The target is a YolD-like family protein from the Terrabacteria group. The site of interest spans a helix with acidic, polar and hydrophobic side chains, plus a neighbouring stretch of strands and loop.

Target sequence: MHNYVDRGIIKWAPFDALVGYQGLLSELRYKLGKKDKPLLSEDQFEELNRTLNFVYHHQIEIIVEYYHDGYTKTSYGKIKRLDFIHKQIILSTYEKIDSTSILDLTYS

The binder is a 115-residue nanobody, starting from: QLQLVESGGGLVQAGGSMRLSCAASFNIDDYSMGWHRQAPGKQRELVAKIDLDEANYADSVKGRFTISRDNTKNTVYLQMNSLKVEDTAVYYCAARDFLERLLYWGQGTQVTVSS

Here is the predicted structure of the unmutated complex.
């Protein structure tokens, strides 16, 4: 009949708390760093459309800049396929990117 | 200057066939292409569309009309069989870009089906 819990391994408690605290801090930093999706101007959309048409027709390697879950990301490849049903581009690497998430297409 | 030019319309008897063509002045590889029609006093309606190789049709034309595309010629076709008087309309070619922001129309071609 002990309602006393021995905390005789203080090393464990500080390390466990520190590890959990670092994980929580990392998650908070990720969430706080999120940005809203950038808004594209009409001119930017027109340029995006012209670039997409050109690089798809000529099968040119591109850098795709796109928005995902608060962050801007980049991917590389040729556009292998356009999926009109799911509204995605499919890169030569088989990566799928939502067309509505695309911010910029560039090539050399 | 982006242009769509329809051709192939005219007068045809009911039960007959007709093929419409739509020539684009631009590369259509990444466009959803389609045919719409407008009868006098009615709203313009979608008849058929084709994204890449997947075609979709209005119920009123299923089994009678076939849309196809030749990207090397930047041309879209509408083969119309078993034509009915109700098919009489101005037929418009349309192109919608993959990003779904731009919609282009041709000038239209008249199709008249006589009984």
């Amino acid at each position: 009949m002990h309602n006393y819990v021995d905390r005789g391994i203080i090393k464990w408690a500080p390390f466990d708390a520190l590890v959990g605290y670092q994980g929580l801090l990392s998650e908070l930093r990720y969430k706080l760093g999120k940005k809203d999706k950038p808004l594209l101007s009409e001119d930017q959309f027109e340029e995006l459309n012209r670039t997409l048409n050109f690089v798809y027709h000529h099968q040119i390697e591109i850098i795709v800049e796109y928005y995902h879950d608060g962050y801007t990301k980049t991917s590389y490849g040729k556009i292998k396929r356009l999926d009109f049903i799911h509204k995605q581009i499919i890169l030569s690497t088989y990566e799928k990117i939502d067309s509505t998430s695309i911010l910029d297409l560039t090539y050399s | 200057q982006l242009q769509l030019v329809e051709s192939g319309g005219g007068l045809v008897q009911a039960g007959g066939s007709m093929r419409l063509s739509c020539a684009a002045s631009f590369n259509i590889d990444d466009y959803s292409m389609g045919w719409h029609r407008q009868a006098p006093g009615k709203q313009r309606e979608l008849v058929a569309k084709i994204d890449l190789d997947e075609a979709n049709y209005a119920d009123s034309v299923k089994g009678r009309f076939t849309i196809s595309r030749d990207n090397t010629k930047n041309t879209v076709y509408l083969q119309m069989n078993s034509l009915k008087v109700e098919d009489t309309a101005v037929y418009y070619c349309a192109a919608r870009d993959f990003l779904e922001r731009l919609l282009y129309w041709g000038q239209g071609t008249q199709v008249t089906v006589s009984s």

All structures and outcomes here are computed predictions, and none comes from an experiment. Numbering runs sequentially along each chain rather than by an antibody scheme.

In the starting design, our first lead, the binder's CDR1 loop meets target Asn53, Tyr56 and His57, while CDR2 rests against target Phe84. CDR3 contacts both the helix and the strands.

## Mutant 1: three leucines

Would Leu52Asp + Leu99Ser + Leu102Arg be a gain or a loss for binding?

Result: A large predicted loss. In the lead, binder Leu52 rests on target Phe84, binder Leu99 covers target Leu48, Asn49 and Leu52, and binder Leu102 grazes target Asn49. The mutant cannot be placed reliably. Losing hydrophobic contact is a plausible cause, though no single substitution can be blamed.

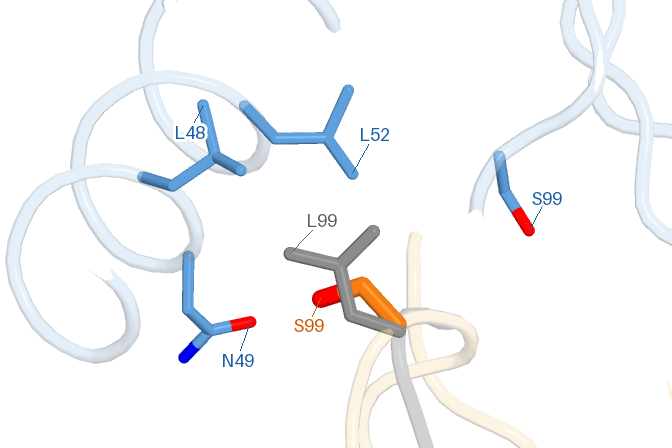
Leu99Ser laid onto the lead's pose, with the old side chain gray, the new one orange and target Leu48, Asn49, Leu52 and Ser99 blue. These views use one predicted model apiece and draw its polar contacts as dashes; some don't hold up in repeat predictions, and the text doesn't count them.

## Mutant 2: around target Phe84

Does Ser32Gly + Asp51Glu + Phe98Asn improve, impair or maintain binding?

Result: It is predicted to impair binding severely. All three original residues touch target Phe84, and binder Phe98 also nestles among target Leu52, Leu82 and Ile89. No dependable binding mode remains, perhaps because a small amide fills that hydrophobic space poorly.

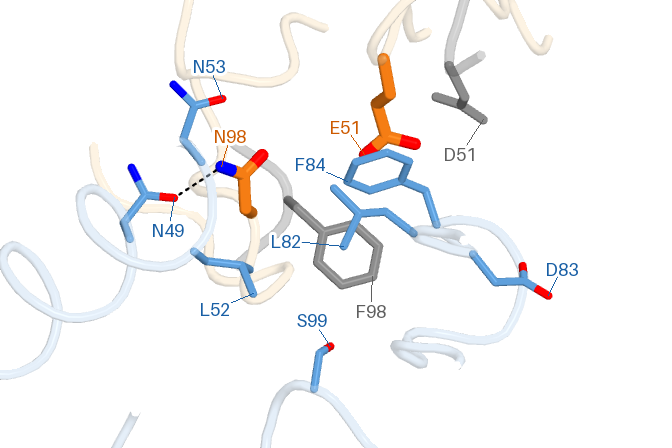
Phe98Asn and Asp51Glu near target Leu52, Leu82 and Phe84.

## Mutant 3: a change in each CDR

Does Asp30Thr + Asp51Phe + Phe98Tyr reduce affinity?

Result: Yes, predicted affinity falls sharply. The lead's Asp30 hydrogen-bonds to target Asn53, while its Asp51 and Phe98 contact target Phe84. An extra ring or hydroxyl could crowd the interface, but the mutant's position is too uncertain to tell.

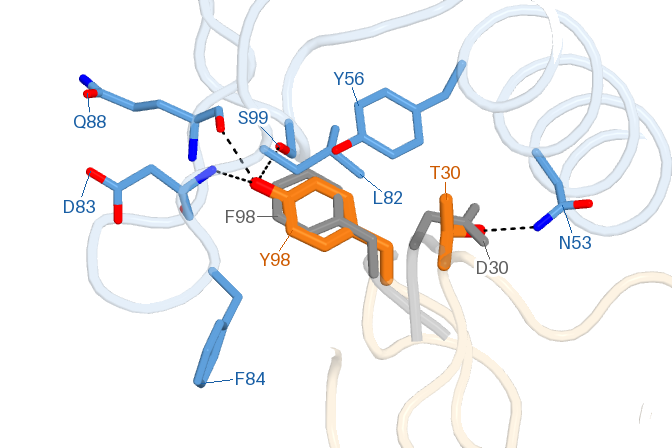
Phe98Tyr and Asp30Thr near target Asn53, Leu82 and Phe84.

## Mutant 4: two new rings

Tighter or looser binding after Asp30Phe + Leu102His?

Result: Much looser, as modelled, with no convincing complex. Binder Leu102 has little contact to lose, whereas phenylalanine cannot keep binder Asp30's hydrogen bond to target Asn53 and may be too bulky. The two effects are not separated.

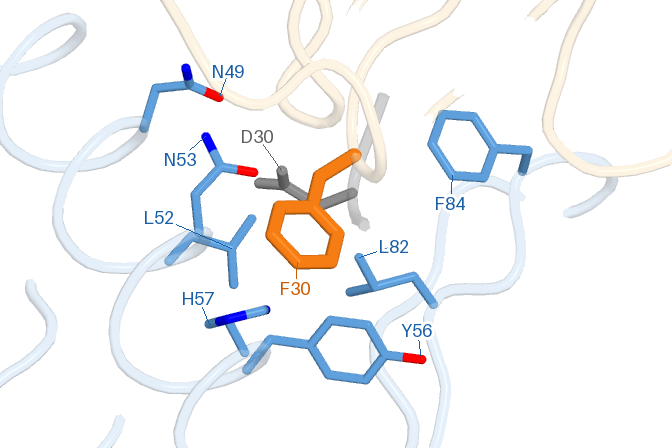
Asp30Phe beside target Leu52, Asn53 and Tyr56.

## Mutant 5: the CDR1 tyrosine

How does Tyr31Ile affect recognition of the target?

Result: Predicted recognition suffers badly. Binder Tyr31 only brushes target Asn49, Asn53 and Phe84, yet with isoleucine the binder finds no settled position. Those light contacts do not explain the drop; the ring may help shape CDR1.

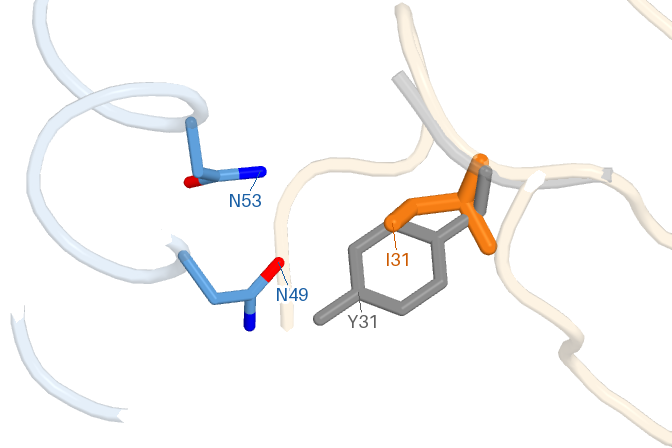
Tyr31Ile laid onto the lead's pose, near target Asn49 and Asn53.

## Mutant 6: facing target His57

Is Asn27Thr + Asp29Ile a gain or a loss for binding?

Result: A heavy loss is predicted. Binder Asn27 and Asp29 both hydrogen-bond to target His57, and they touch target Asn53 and Tyr56, respectively. Threonine has less reach and isoleucine no polar group, which may be why no clear binding mode emerges.

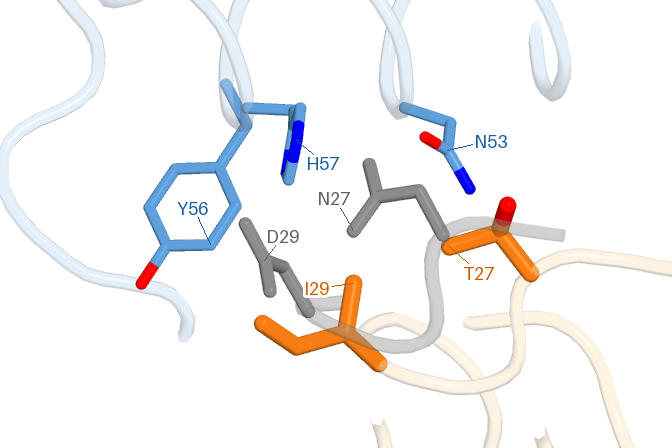
Asn27Thr and Asp29Ile beside target Asn53, Tyr56 and His57.

## Mutant 7: two arginines

Should Glu54Arg + Leu102Arg improve, impair or maintain binding?

Result: It is predicted to improve binding. Both original residues make only glancing contact. Now binder Arg54 lies against target Ile85, binder Arg102 forms a salt bridge with target Glu46, and binder Tyr31 gains a hydrogen bond to target Asn49. Arginine's reach and charge plausibly help. Both substitutions enter the current lead.

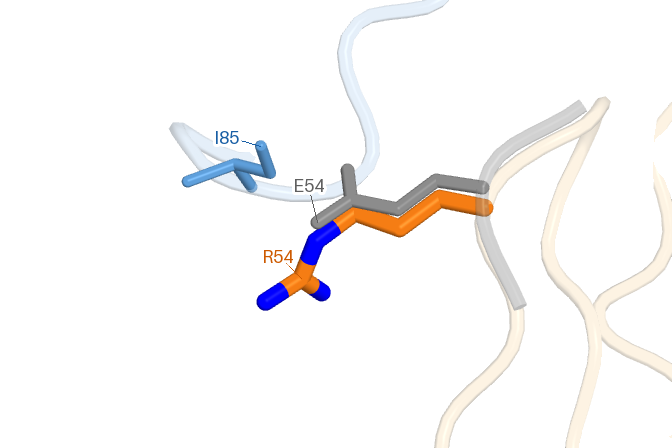
Glu54Arg beside target Ile85.

## Mutant 8: three CDR1 positions

Does Asn27Gln + Asp30His + Tyr31Thr lower affinity?

Result: Yes, computed affinity drops steeply. Binder Asn27, Asp30 and Tyr31 hydrogen-bond to target His57, Asn53 and Asn49, respectively. The replacements are polar too, but yield no trustworthy complex, suggesting that side-chain geometry matters here.

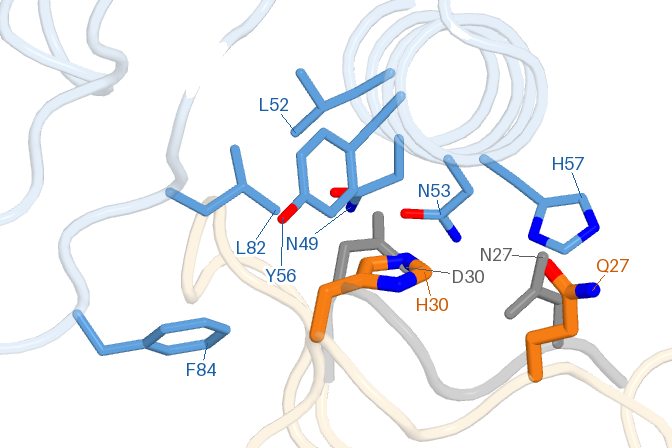
Asp30His and Asn27Gln near target Asn49, Asn53 and His57.

## Mutant 9: position 30 alone

Is binding tighter or looser with Asp30Ile?

Result: Looser, by prediction. Isoleucine adds contact with target Leu52, Tyr56 and Leu82 but gives up the hydrogen bond to target Asn53. In this background, the extra hydrophobic contact apparently does not cover the cost.

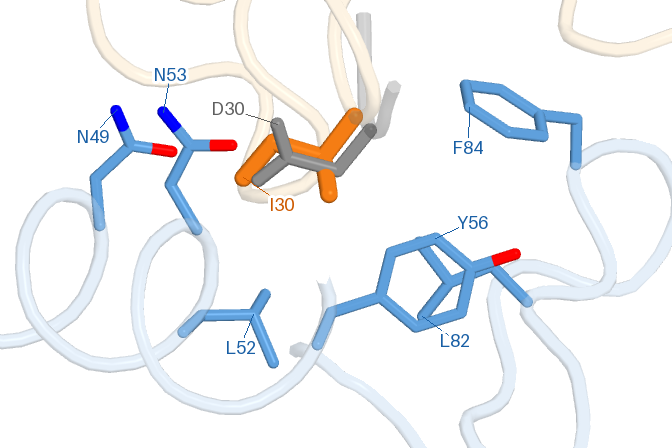
Asp30Ile among target Leu52, Asn53, Tyr56 and Leu82.

## Mutant 10: two CDR3 acids

What does Asp97Thr + Glu100Gly do to recognition?

Result: Modelled recognition suffers greatly. Binder Thr97 still touches target Asn49, but glycine loses the salt bridge to target Lys87. The whole binder shifts: its Leu99 gains a backbone hydrogen bond to target Asn49, while CDR1 loses contacts with target Asn53, Tyr56 and His57. That displacement may matter more than either local change.

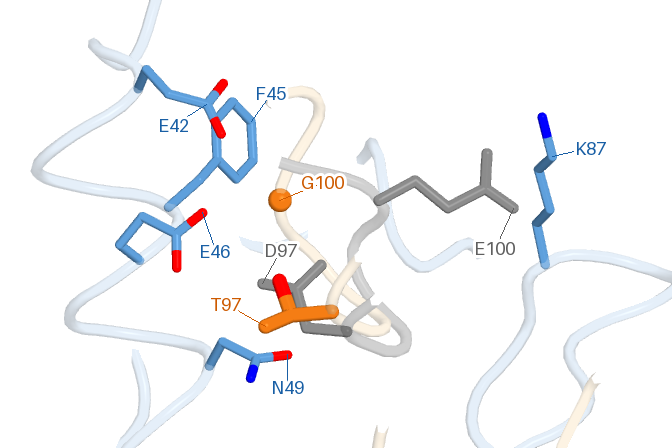
Asp97Thr and Glu100Gly near target Phe45, Asn49 and Lys87.

## Mutant 11: two amides and a lysine

Would binding gain or lose from Asp29Asn + Asp30Asn + Leu99Lys?

Result: A large computed loss, with no reliable placement. The substitutions alter the hydrogen-bond partners of target His57 and Asn53, and put a charge where leucine meets target Leu48 and Leu52. Burying lysine is probably costly, though it is not tested alone.

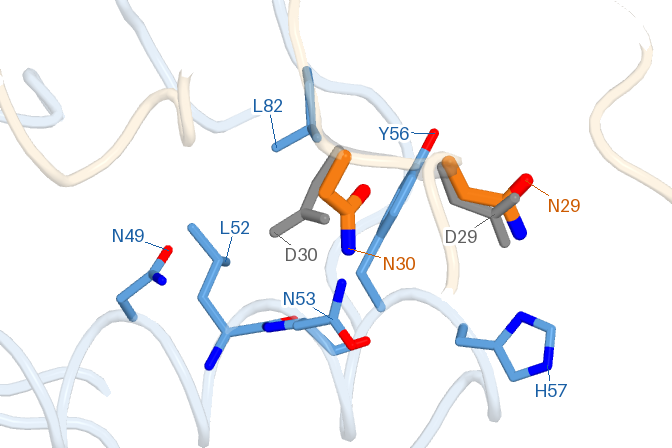
Asp30Asn and Asp29Asn laid onto the lead's pose, near target Asn53, Tyr56 and His57.

## Mutant 12: CDR1 and CDR3 together

Will Asp30Ile + Ser32Thr + Glu100Gly improve, impair or maintain binding?

Result: Binding is expected to improve. Binder Ile30 trades the hydrogen bond with target Asn53 for broader contact that includes target Leu52, Tyr56 and Leu82. Binder Thr32 eases away from target Phe84, and the salt bridge to target Lys87 disappears. Target Asn49 now hydrogen-bonds to the backbone of binder Phe98 and Leu99 instead of to binder Tyr31.

Asp30Ile fares worse alone, as does Glu100Gly paired with Asp97Thr, so context matters. Glycine may let CDR3 settle in a way that suits isoleucine. All three substitutions join the current lead.

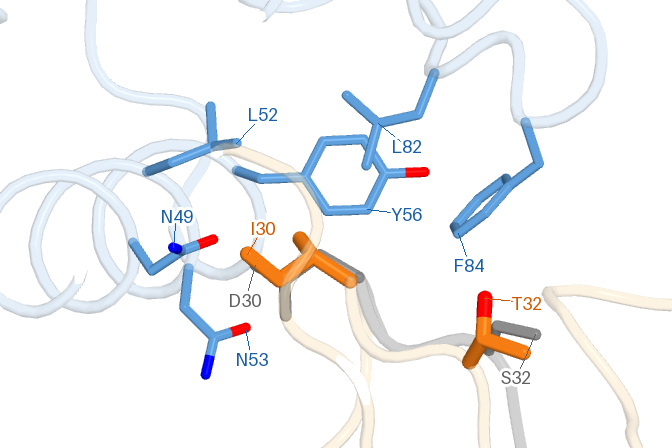
Asp30Ile and Ser32Thr near target Leu52, Tyr56, Leu82 and Phe84.

## Mutant 13: an amide at 102

Does Arg102Asn reduce affinity?

Result: Yes, predicted affinity decreases. Binder Arg102 lies against target Glu42 and forms salt bridges with target Asp43 and Glu46. Asparagine only skims the two glutamates, and is probably too short to engage this acidic patch well.

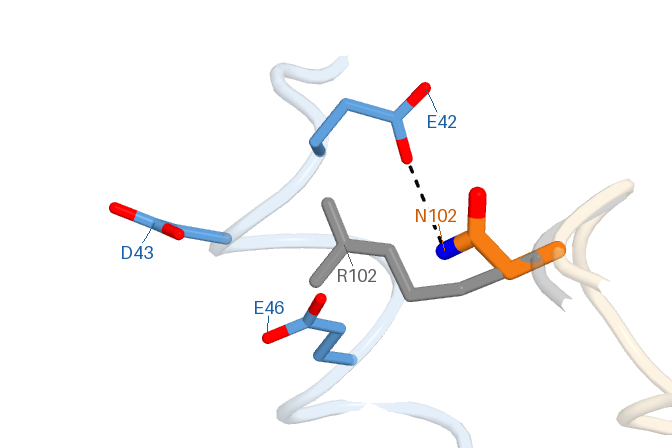
Arg102Asn beside target Glu42, Asp43 and Glu46.

## Mutant 14: positions 52 and 100

Tighter or looser after Leu52Lys + Gly100Tyr?

Result: Modelled binding is looser. Binder Lys52 keeps contact with target Phe84, and binder Tyr100 meets target Phe45 more fully than glycine does. However, target Asn49 loses hydrogen bonds to binder Asp97 and Leu99 while regaining one to binder Tyr31, and binder Arg101 nears the like-charged target Lys87. Either effect could outweigh the added contact.

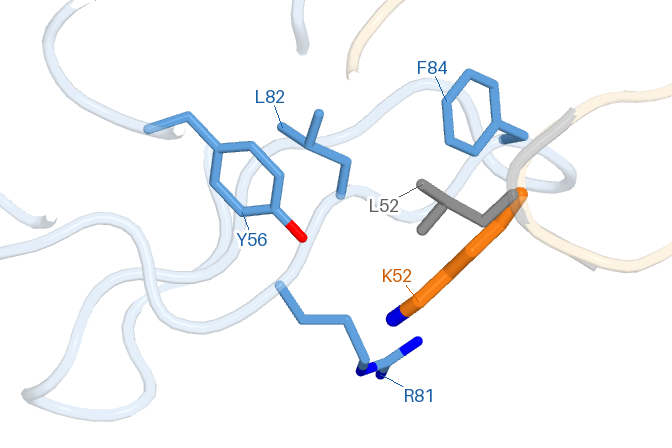
Leu52Lys near target Tyr56, Arg81, Leu82 and Phe84.

## Mutant 15: positions 51 and 99

How does recognition respond to Asp51Met + Leu99Thr?

Result: It is predicted to suffer severely, leaving the binder's position unresolved. The lead's Asp51 touches target Phe84, and its Leu99 fits against target Leu48 and Leu52. Threonine may cover those leucines poorly, though the methionine could also contribute.

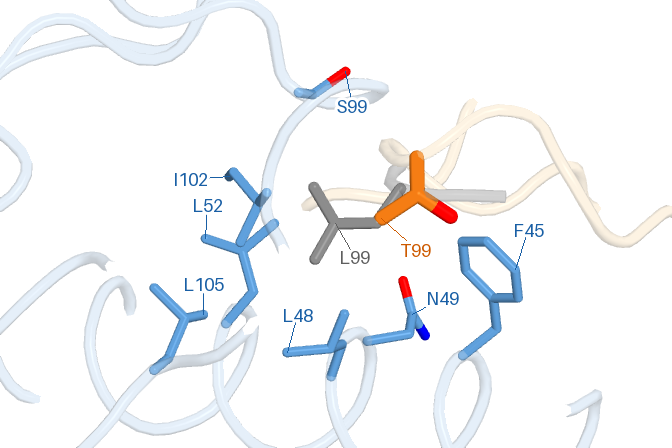
Leu99Thr among target Phe45, Leu48, Asn49 and Leu52.

## Mutant 16: glycine at 97

Would Asp97Gly be a gain or a loss for binding?

Result: A predicted gain. Glycine gives up aspartate's hydrogen bond to target Asn49, and binder Arg102 loses its salt bridge to target Glu46. In exchange, binder Arg101 and Arg102 make backbone hydrogen bonds to target Glu42, and binder Tyr104 meets target Glu46. A more flexible, less negative loop may fit the acidic helix better. Gly97 joins the current lead.

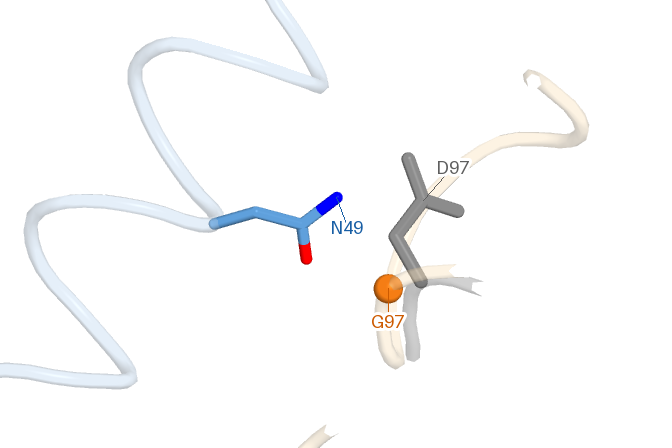
Asp97Gly beside target Asn49.

## Mutant 17: a ring at 32

Does Thr32Phe improve, impair or maintain binding?

Result: It is expected to impair binding. Phenylalanine presses against target Phe84, which threonine hardly reaches. That added contact does not explain the decline, though a large ring might strain the surrounding loops.

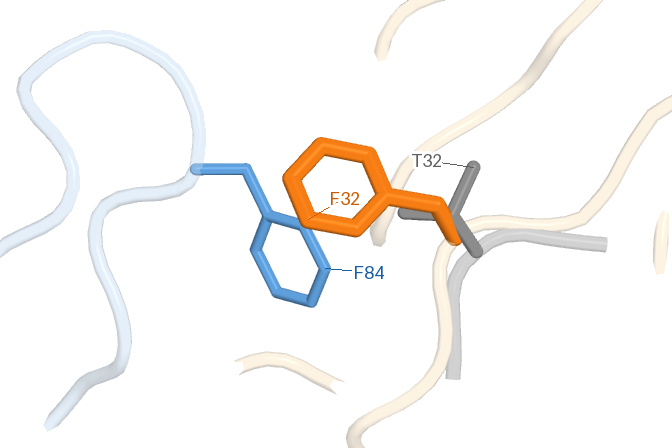
Thr32Phe beside target Phe84.

## Mutant 18: positions 54 and 102

Is affinity reduced by Arg54Leu + Arg102Ser?

Result: Yes, computed affinity declines. Binder Leu54 loses contact with target Ile85. Binder Ser102 hydrogen-bonds to target Glu42 but lacks arginine's contacts with target Asp43 and Glu46, and binder Asp29 slips off target Tyr56. Shorter reach at either substituted position may be responsible.

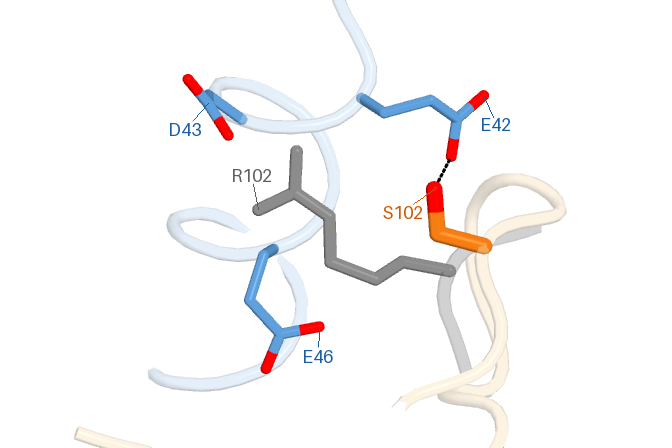
Arg102Ser beside target Glu42, Asp43 and Glu46.

## Mutant 19: a ring at 102

What is the effect of Arg102Tyr on recognition?

Result: Predicted recognition is essentially the same. Tyrosine loses the salt bridge to target Asp43 but keeps the backbone hydrogen bond to target Glu42 and contact with target Glu46. Elsewhere, binder Leu52 reaches target Tyr56, and binder Asp53 pairs with target Arg81 while nearing the like-charged target Asp83. Positive charge at 102 therefore seems dispensable, though the current lead keeps arginine.

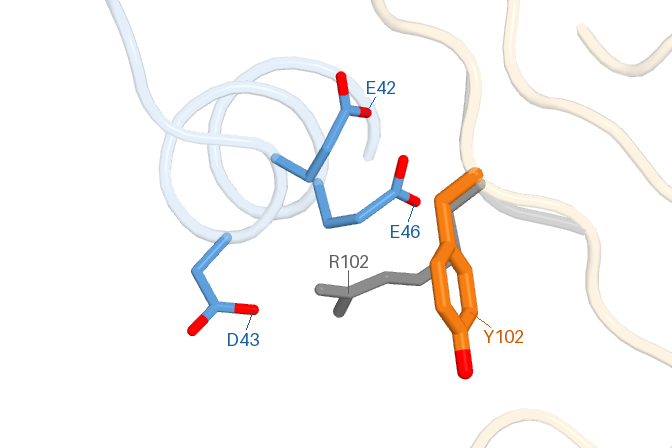
Arg102Tyr beside target Glu42, Asp43 and Glu46.

## What this target wants

The best design is mutant 16, which carries Asp30Ile + Ser32Thr + Glu54Arg + Asp97Gly + Glu100Gly + Leu102Arg. It ranks far above the start, and its interface is predicted with confidence.

Final sequence: QLQLVESGGGLVQAGGSMRLSCAASFNIDIYTMGWHRQAPGKQRELVAKIDLDRANYADSVKGRFTISRDNTKNTVYLQMNSLKVEDTAVYYCAARGFLGRRLYWGQGTQVTVSS

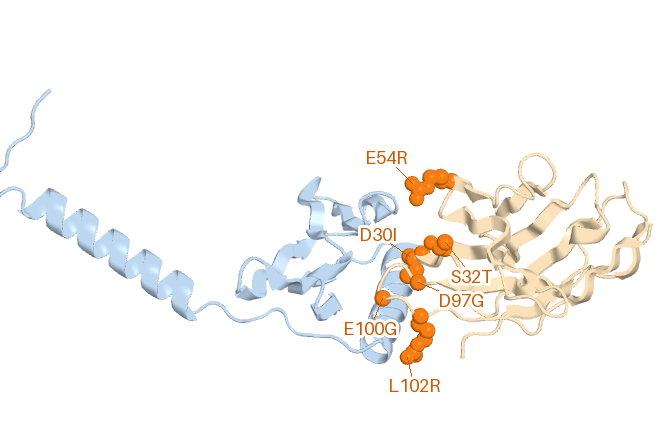
The final complex, with the target pale blue, the binder pale orange and side chains that differ from the start as orange spheres.

The predictions favor a hydrophobic centre of binder Phe98, Leu99 and Ile30 around target Leu52, although Ile30 appears in an improvement only alongside Thr32 and Gly100. They also favor glycines at binder positions 97 and 100, with CDR3 making backbone hydrogen bonds to target Asn49 and Glu42.

Around that centre, the preferred designs keep polar Asn27 and Asp29 facing target His57, and their own Asp51 and Leu52 against target Phe84. Binder Arg54 reaches target Ile85, while position 102 suits a large side chain with a polar tip, arginine or tyrosine, against the acidic patch.

On the binder, the predictions argue against short polar residues at 102, phenylalanine at 32 and isoleucine in place of Tyr31. Every mutant altering Asn27, Asp29, Asp51, Phe98 or Leu99 also fares far worse, though always with other substitutions present, so keeping those residues is the cautious choice.